# Designing an antibody Fv against a Pseudomonadota copper-binding protein

Target sequence: MTFLARTLLAAWLAVSFAASSHAQATQTSASADEAMSSGEVRKIDRSAGKLTIKHGPLRNLGMGGMTMAFRVQDPAMLDAVQVGDRIRFVAEQPNGQLTVTRIEKQN

Starting Fv, with the heavy and light chains each numbered sequentially: VH: QVQLQQSGAELMNPGASVKISCKSTGYSITDADIEWVKQRPGHGLEWMGEINPEVGKANHNEKFKGKAIFTADASSNTAYMELSSLTSEDSAVYYCARDQDTPTEYDYYWGQGTLVTVSA VL: DVLMTQTPLSLPVSLGDQASISCRSSQTFLESNEPIDLEWYLQKPGQSPKLLIYKVSNLYSGVPDRVSGSGSGTDFTLKISRVEAEDLGVYYCFQRELDLNTFGGGTKLEIK

Backbone model:
């Protein structure tokens, strides 16, 4: 599960808590929550490194809800989910390609 | 020429159960969620819930939990809704529908509706 | 749950009039800038609902451009610039989020 690795990415955003911080989701979550979107995994294409997600609004990208394919930044993300899972995720467009940079199961 | 073809009208006794079918032609039902909508005579539309036919996972409007069961059979390209413990309040037209919004198009279909009448 | 309130419940018009139908949600869609997943349907007697508008303002294929949608926040409007007989029926707004779908109560567009 890549959530802990992504939460520790917040360490370079939340360096001010290096001494004692653990509720990694709290400080980094304020920034990540603004970019987080909800969705349901419709398809997993392991050979292409893609997830098809029926998602709600992608507020950080100004996109409405739809069903579309995303690349994943870390191939391990494909192993963290199953078709039918509800998820929270961050999508970004490095070089114009929609890419999941963070993913969590809901429930 | 994509269609959602629903089973015919049903006249039911109180307390019985009924199962309504929704057959897709032209597209696989696993391509999108199948939604169910209720409309009582003289009333508006009420969203009942949906099923992901690929994995059989349903999501219900809370009002219809325990009343409706959604299933799907990919091999027959058919979705189903079963209503249990029928009362006069279940007398309505029931629609199945699907939509899928993709970057290239909005894909939208409704069935013709199935009238369920629960006798007194 | 999101409650969608439509006004008016009945809108009597003459052919050629402009018509305007309002849909208001009980909640602001959280942090929703755009696009909001709000749809408009027209239902004629004995027929299935037909999609007119999706995502607030996008015209579904085959819908005449005298029909338009607009709105933001909690307030959404469907307009018909010049009502024709084909436009008569009951209009429903519908909000669609991943886990939360709700129809408005309907607005009947009818001849005076």
């Amino acid at each position: 599960m890549t959530f802990l690795a992504r939460t520790l990415l917040a360490a370079w955003l939340a360096v001010s808590f290096a001494a004692s911080s653990h509720a990694q989701a709290t400080q980094t979550s304020a920034s990540a929550d603004e970019a987080m979107s909800s969705g349901e995994v419709r398809k997993i294409d392991r050979s292409a490194g893609k997830l098809t997600i029926k998602h709600g609004p992608l507020r950080n990208l100004g996109m409405g809800g739809m069903t579309m394919a995303f690349r994943v930044q870390d191939p391990a993300m494909l192993d963290a989910v199953q078709v039918g899972d509800r998820i929270r995720f961050v999508a970004e467009q490095p070089n114009g390609q929609l890419t999941v940079t963070r993913i969590e199961k809901q429930n | 020429q994509v269609q959602l073809q629903q089973s015919g009208a049903e006249l039911m006794n109180p307390g019985a159960s009924v199962k309504i079918s929704c057959k897709s032609t032209g597209y696989s039902i696993t391509d999108a969620d199948i939604e169910w909508v209720k409309q009582r005579p003289g009333h508006g539309l009420e969203w009942m819930g949906e099923i992901n036919p690929e994995v059989g996972k349903a999501n219900h409007n809370e009002k219809f939990k325990g009343k409706a069961i959604f299933t799907a059979d990919a091999s027959s390209n058919t979705a189903y809704m079963e209503l249990s413990s029928l009362t006069s309040e279940d007398s309505a037209v029931y629609y199945c529908a699907r939509d899928q919004d993709t970057p290239t198009e909005y894909d939208y279909y409704w069935g013709q509706g199935t009238l369920v009448t629960v006798s007194a | 749950d999101v409650l969608m309130t439509q006004t008016p419940l009945s809108l009597p018009v003459s052919l050629g009039d402009q018509a305007s139908i309002s849909c208001r949600s009980s909640q602001t869609f959280l942090e929703s800038n755009e696009p909001i997943d709000l749809e408009w349907y027209l239902q004629k007697p004995g027929q299935s609902p037909k999609l007119l508008i999706y995502k607030v303002s996008n015209l579904y294929s085959g819908v005449p451009d005298r029909v338009s949608g607009s709105g933001s926040g909690t307030d959404f409007t469907l307009k018909i610039s010049r009502v024709e007989a084909e436009d008569l029926g009951v209009y429903y707004c519908f909000q669609r989020e991943l886990d939360l779908n709700t129809f408005g109560g309907g607005t009947k567009l009818e001849i005076k």

Every structure and binding outcome described here comes from computational prediction rather than measurement.

## Mutant 1: light L30D

Q: What happens when light Leu30, in CDR-L1, becomes aspartate?

A: Predicted binding is essentially unchanged. The starting design has no reliably modelled position on the target, and Asp30 finds no lasting partner there. The edit is not kept.

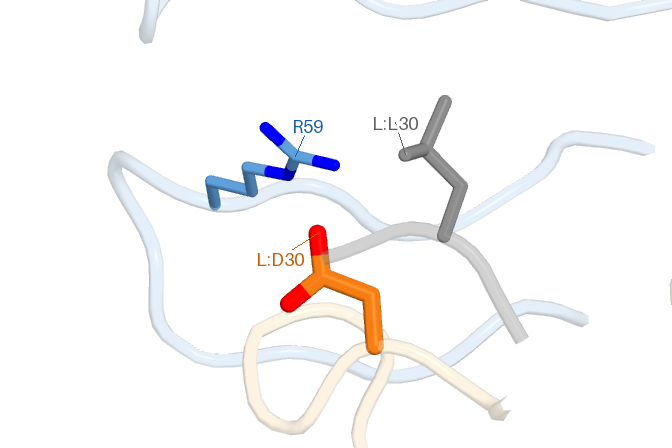
Light L30D near target Arg59, with the old binder laid onto the new pose, the old side chain in gray, the new one in orange and the target in blue. Here and below, any dashes link polar atoms that lie close in one sampled model; the text counts only contacts that most of the models share.

## Mutant 2: heavy E54P/D101N, light E31S/P35L

Q: What comes of removing three acidic side chains, from CDR-H2, CDR-H3 and CDR-L1, while replacing a CDR-L1 proline with leucine?

A: The modelled interface is about as good as before, so the starting design stays. Contacts do appear. Heavy Asn101 hydrogen-bonds to the backbone of target Gly65, rests against Met66 and pairs backbone to backbone with Thr67. Light Ser31 meets target Pro57, and light Leu35 lies against target Gly62 and Met63, while heavy Pro54 has no regular partner. Plausible contacts alone do not ensure a better prediction.

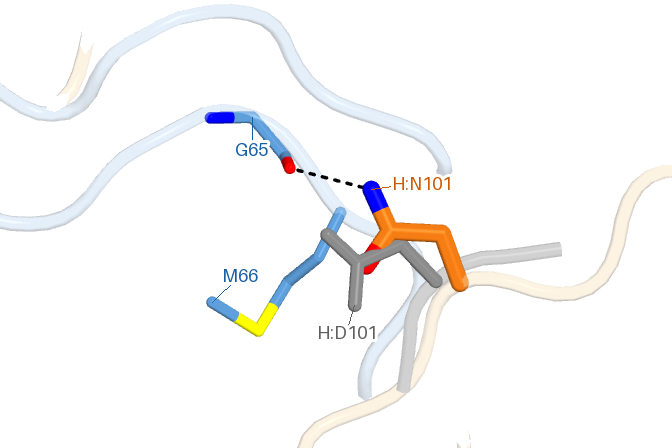
Heavy D101N with target Gly65 and Met66.

## Mutant 3: light L30E

Q: How does glutamate, one carbon longer than aspartate, fare at light position 30?

A: It is computed to be neutral and is set aside. The antibody still lacks a dependable placement, so there are no contacts to interpret.

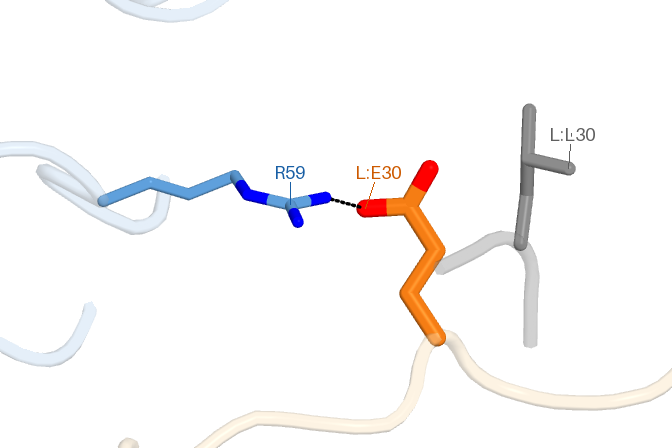
Light L30E near target Arg59, with the old binder laid onto the new pose.

## Mutant 4: heavy Q100V/D101N, light L30E/E31L

Q: What if heavy D101N and light L30E are combined with a hydrophobic edit beside each?

A: The combination is predicted to improve binding and becomes the best design so far. Where the start had no settled arrangement, heavy Asn101 again engages target Gly65, Met66 and Thr67. Light Glu30 only grazes target Arg59, and neither heavy Val100 nor light Leu31 holds a consistent contact. D101N and L30E have each appeared before without a gain, so the credit belongs to the set.

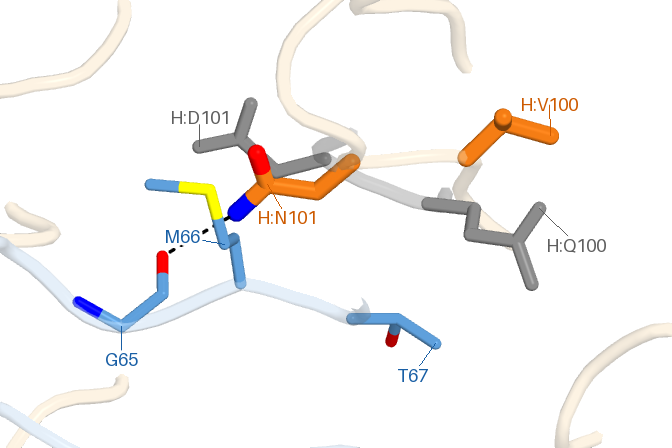
Heavy Q100V/D101N with target Gly65, Met66 and Thr67.

## Mutant 5: heavy N101F

Q: What does an aromatic ring do in place of Asn101 in CDR-H3?

A: It is predicted to impair binding, and Asn101 stays. The contacts with target Gly65, Met66 and Thr67 give way to an uncertain placement. Phenylalanine might seem a good neighbor for methionine, but its ring cannot replace the amide's hydrogen bond and may be too bulky here.

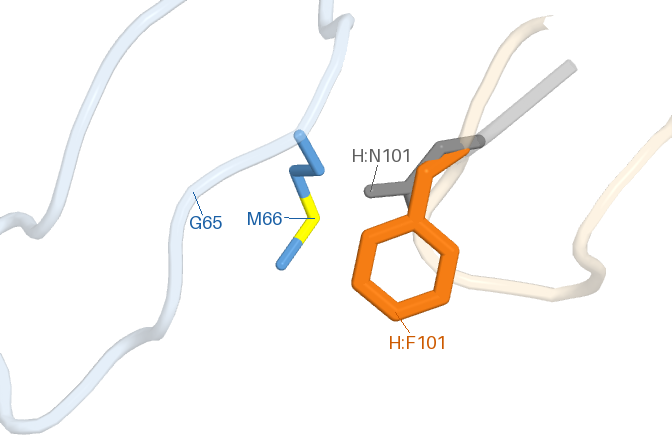
Heavy N101F with target Gly65 and Met66.

## Mutant 6: light D37N

Q: What follows when Asp37 in CDR-L1 trades its carboxylate for an amide?

A: The modelled interface improves, and the edit is carried forward. Asp37 had no stable contact, whereas Asn37 hydrogen-bonds to the backbone of target Gly65. An amide can donate a hydrogen bond to a backbone carbonyl, which a charged carboxylate cannot, and this is a likely reason for the gain.

The antibody also shifts. Light Leu31 now nestles against target Gly62 and Met63, and light Asn33 gains a hydrogen bond to the backbone of target Leu61.

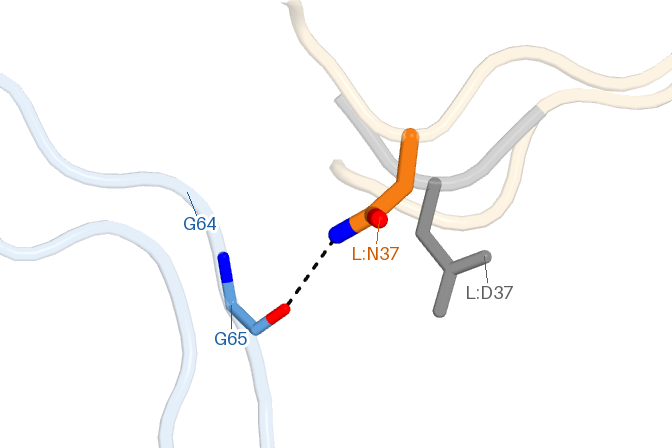
Light D37N with target Gly64 and Gly65.

## Mutant 7: heavy D33Y/N52D, light N33Q/L98V

Q: How does the design respond to edits spread over CDR-H1, CDR-H2, CDR-L1 and CDR-L3?

A: They are computed to be strongly unfavorable and are discarded. The antibody can no longer be placed with confidence.

Heavy Asp33 had formed salt bridges with target Arg42 and Lys54, which tyrosine cannot do. Heavy Asn52 had hydrogen-bonded to target Glu40, which an aspartate would tend to repel. Light Asn33 had gripped target Leu61 and Gly62, where glutamine may be too long, while light Leu98 only brushed target Arg59. No single edit can be assigned the blame.

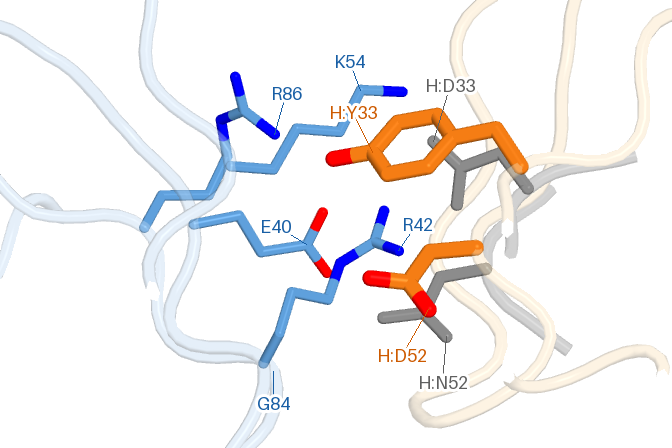
Heavy D33Y/N52D with target Glu40, Arg42, Lys54, Gly84 and Arg86, the mutant laid onto the earlier design's pose.

## Mutant 8: heavy D99E, light N33K/N37W/L98V

Q: What if heavy Asp99 is lengthened, two CDR-L1 asparagines become larger residues, and light Leu98 is shortened?

A: The modelled interface deteriorates sharply, and none of the edits is kept. Previously, heavy Asp99 formed a salt bridge with target Lys54, light Asn33 and Asn37 bonded to the target backbone at Leu61, Gly62 and Gly65, and light Leu98 skimmed target Arg59. Now no clear binding arrangement emerges. Lysine and tryptophan may fit poorly where compact amides approached the backbone, though the edits cannot be separated.

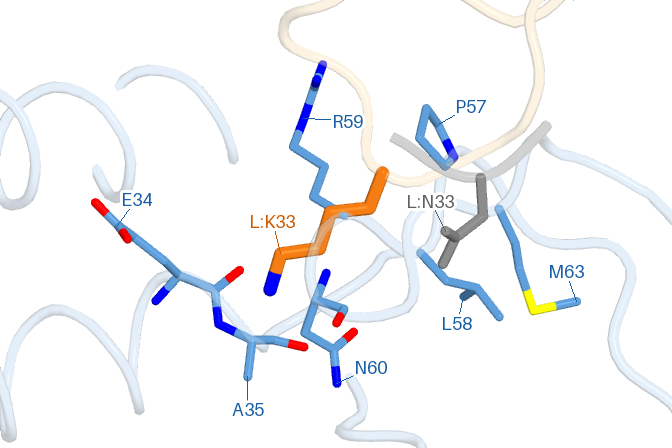
Light N33K with target Glu34, Ala35, Pro57, Leu58, Arg59, Asn60 and Met63, the mutant laid onto the earlier design's pose.

## Mutant 9: heavy N101D

Q: What happens when heavy position 101 alone returns to its original aspartate?

A: This is predicted to impair binding severely, so Asn101 remains. Asp101 keeps the contact with target Met66 and the backbone pairing with Thr67, but loses the hydrogen bond to Gly65.

As the antibody shifts, light Leu31 leaves target Gly62, and light Asn33 loses its hydrogen bonds to target Leu61 and Gly62. New links from light Lys55 to the target Gly65 backbone and from light Asp99 to target Arg86 do not compensate. Since the two side chains are nearly the same shape, the neutral, hydrogen-donating amide is probably what matters.

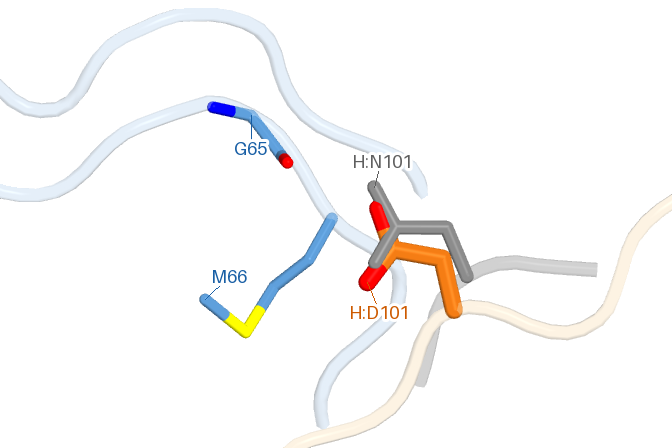
Heavy N101D with target Gly65 and Met66.

## Mutant 10: heavy N101E, light L31K/L98I/D99L

Q: How does glutamate at heavy 101 do alongside a lysine in CDR-L1 and two edits in CDR-L3?

A: The set is computed to be highly unfavorable and is dropped. The model no longer settles on a placement. Glutamate removes the amide that bonded to target Gly65, and lysine puts a charge where light Leu31 lay against target Gly62 and Met63. Light Leu98 and Asp99 had little or no contact to lose. The result fits a need for Asn101 without isolating it.

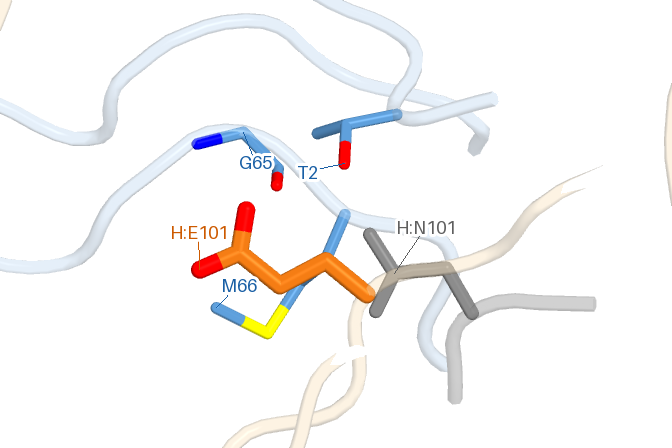
Heavy N101E with target Thr2, Gly65 and Met66.

## Mutant 11: light D99E

Q: What does a longer acidic side chain do at light position 99, in CDR-L3?

A: Predicted binding stays about level, and the edit is not adopted. Glu99 forms a salt bridge with target Arg86, where Asp99 had no steady partner. The pairing may only just repay the cost of stripping water from both charges.

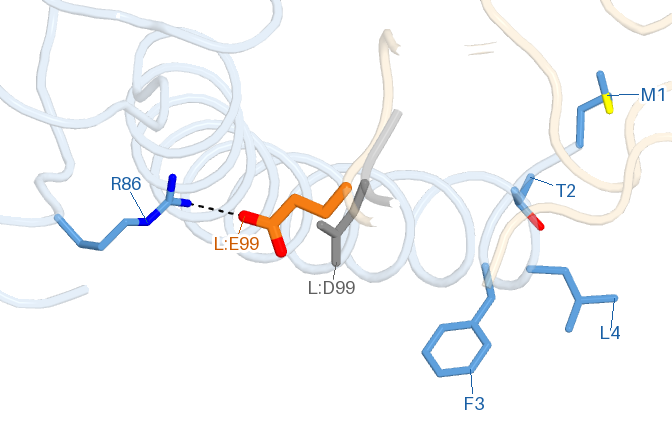
Light D99E with target Met1, Thr2, Phe3, Leu4 and Arg86.

## Mutant 12: heavy N101G

Q: What if heavy position 101 has no side chain at all?

A: The modelled interface deteriorates greatly, and the edit is rejected. The hold on target Gly65, Met66 and Thr67 is replaced by an ill-defined placement. Glycine could in principle still pair through its backbone, but it lacks the amide and may loosen CDR-H3. Like phenylalanine and aspartate, it has no side-chain hydrogen bond donor.

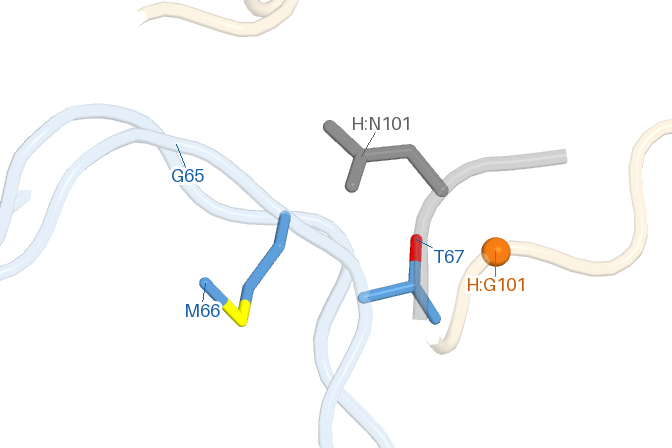
Heavy N101G with target Gly65, Met66 and Thr67.

## Mutant 13: heavy D33N

Q: What is the effect of neutralizing Asp33 in CDR-H1?

A: The edit is computed to make little difference, so Asp33 stays. Aspartate formed salt bridges with target Arg42 and Lys54 but sat near the like charge of Glu40. Asparagine instead hydrogen-bonds to Glu40 and Arg42, so lost attraction and relieved repulsion may cancel.

Elsewhere, heavy Lys57 swaps a hydrogen bond to the target Gly84 backbone for a salt bridge with Asp85, and light Glu34 loses a hydrogen bond to the target Gly64 backbone.

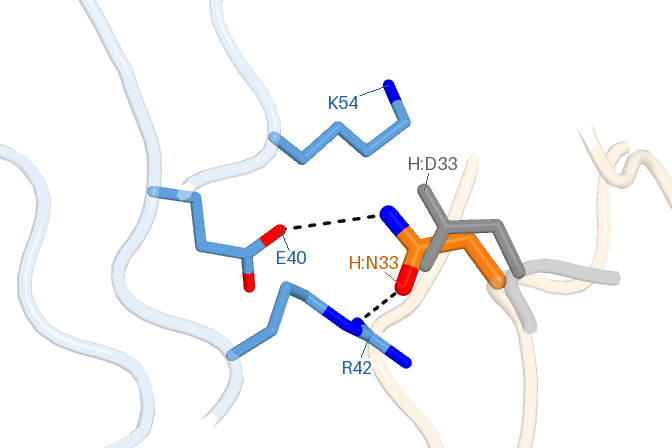
Heavy D33N with target Glu40, Arg42 and Lys54.

## Mutant 14: heavy D33S

Q: And how does the smaller serine behave at heavy position 33?

A: Again the modelled interface is about the same, and the best design so far is unchanged. Ser33 hydrogen-bonds to target Arg42 and Lys54 in place of the salt bridges, with no charge facing Glu40. This mixed-charge patch seems to accept small polar side chains, charged or not.

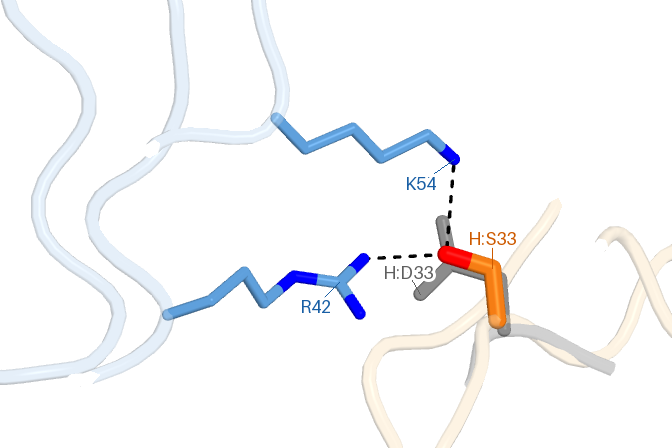
Heavy D33S with target Arg42 and Lys54.

## Mutant 15: heavy T102H

Q: What happens when Thr102 in CDR-H3 becomes histidine?

A: Binding is predicted to be heavily impaired, and threonine is retained. Thr102 made only glancing contact with target Met66 and Thr67, yet with histidine the whole placement becomes unreliable. Such light contacts do not explain the loss. The ring may crowd the target or disturb neighboring heavy Asn101.

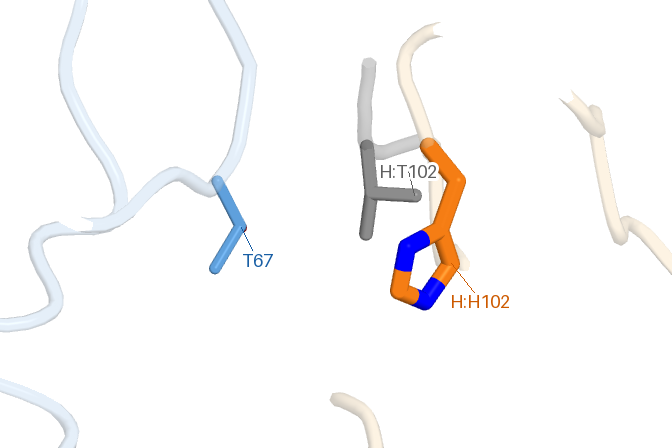
Heavy T102H with target Thr67, the mutant laid onto the earlier design's pose.

## Mutant 16: heavy D99T

Q: What follows from putting threonine in place of Asp99 in CDR-H3?

A: The edit is computed to be favorable and joins the best design so far. Asp99 formed a salt bridge with target Lys54, while Thr99 has no persistent target contact. Heavy Asp33 also no longer sits close to target Glu40.

Removing an acid may ease a crowding of negative charge around Lys54. That is tentative, since neutralizing heavy Asp33 brought no gain, and the contacts do not fully explain the outcome.

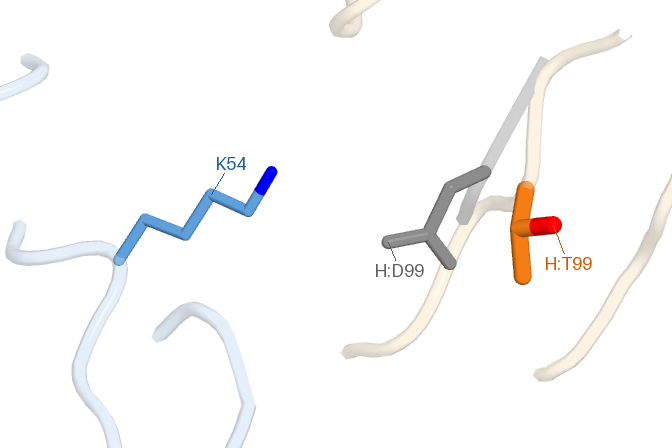
Heavy D99T with target Lys54.

## Mutant 17: light L31V

Q: How does a shorter hydrophobic side chain fare at light position 31?

A: Predicted binding holds roughly steady, and Leu31 stays. Valine lies against target Gly62 and Met63 just as leucine did, suggesting that either size suits this spot. Heavy Asp33 comes close to target Glu40 again, with no evident net cost.

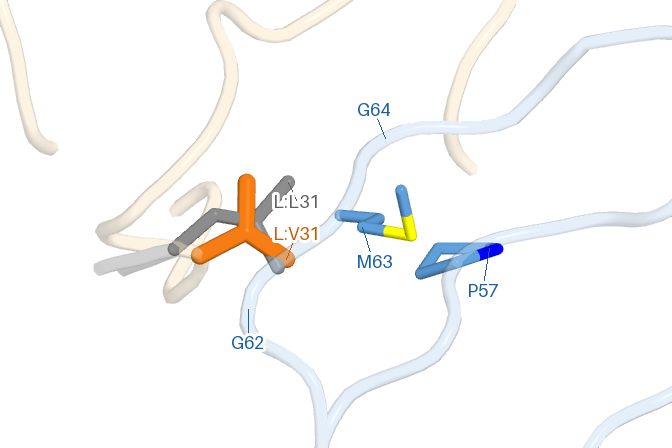
Light L31V with target Pro57, Gly62, Met63 and Gly64.

## Mutant 18: heavy G56N, light E34G/L59R

Q: What results from editing CDR-H2, CDR-L1 and CDR-L2 together?

A: The three edits are predicted to improve binding and are kept. Light Glu34 had paired with the backbone of target Gly62 and rested on Met63, whereas Gly34 only brushes Gly62. Heavy 56 and light 59 have no regular target contact before or after. Glycine might let CDR-L1 relax, but the contacts do not account for the gain, and no edit is isolated.

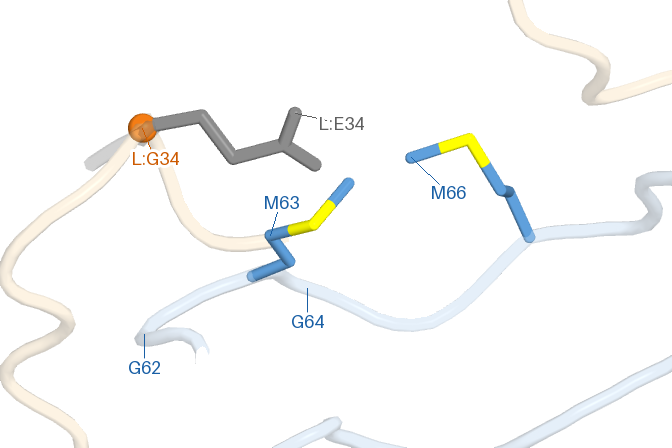
Light E34G with target Gly62, Met63, Gly64 and Met66.

## The final design

Mutant 18 is the best overall, carrying heavy G56N/D99T/Q100V/D101N and light L30E/E31L/E34G/D37N/L59R. It is predicted to bind far better than the start, with a confidently modelled interface.

Final sequences: VH: QVQLQQSGAELMNPGASVKISCKSTGYSITDADIEWVKQRPGHGLEWMGEINPEVNKANHNEKFKGKAIFTADASSNTAYMELSSLTSEDSAVYYCARTVNTPTEYDYYWGQGTLVTVSA VL: DVLMTQTPLSLPVSLGDQASISCRSSQTFELSNGPINLEWYLQKPGQSPKLLIYKVSNRYSGVPDRVSGSGSGTDFTLKISRVEAEDLGVYYCFQRELDLNTFGGGTKLEIK

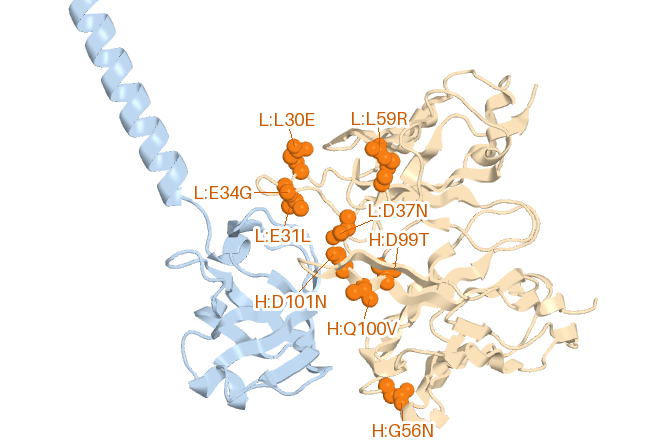
The final complex, with the target in pale blue, the binder in pale orange and side chains that differ from the start as orange spheres.

## What this target wants from a binder

Above all, the predictions favor compact, neutral amides facing the target backbone from Leu61 to Thr67. Heavy Asn101 and light Asn37 both bond to target Gly65, and single edits support each. Light Asn33 holds target Leu61 and Gly62, while light Glu97 contacts target Pro57, Gly64 and Gly65.

Modest nonpolar side chains suit the surrounding surface in the models. Leucine or valine at light 31 covers target Gly62 and Met63, heavy Pro103 meets target Met66 and Met68, and heavy Val55 meets target Val83 and Gly84, beside a backbone hydrogen bond from heavy Lys57.

At the charged patch, the predictions accept aspartate, asparagine or serine at heavy 33. In the final model, heavy Asp33 pairs with target Arg42 and Lys54, heavy Glu50 with Lys54, and heavy Asn52 with Glu40. Extra salt bridges are not automatically favored: threonine does better than aspartate at heavy 99, and a bridge to target Arg86 adds no net gain.

The predictions argue against aspartate, phenylalanine or glycine at heavy 101, histidine at heavy 102 and aspartate at light 37. Larger residues at heavy 33, light 33 or light 37 and an acid at heavy 52 also look risky, although they are tested only in combination with other edits.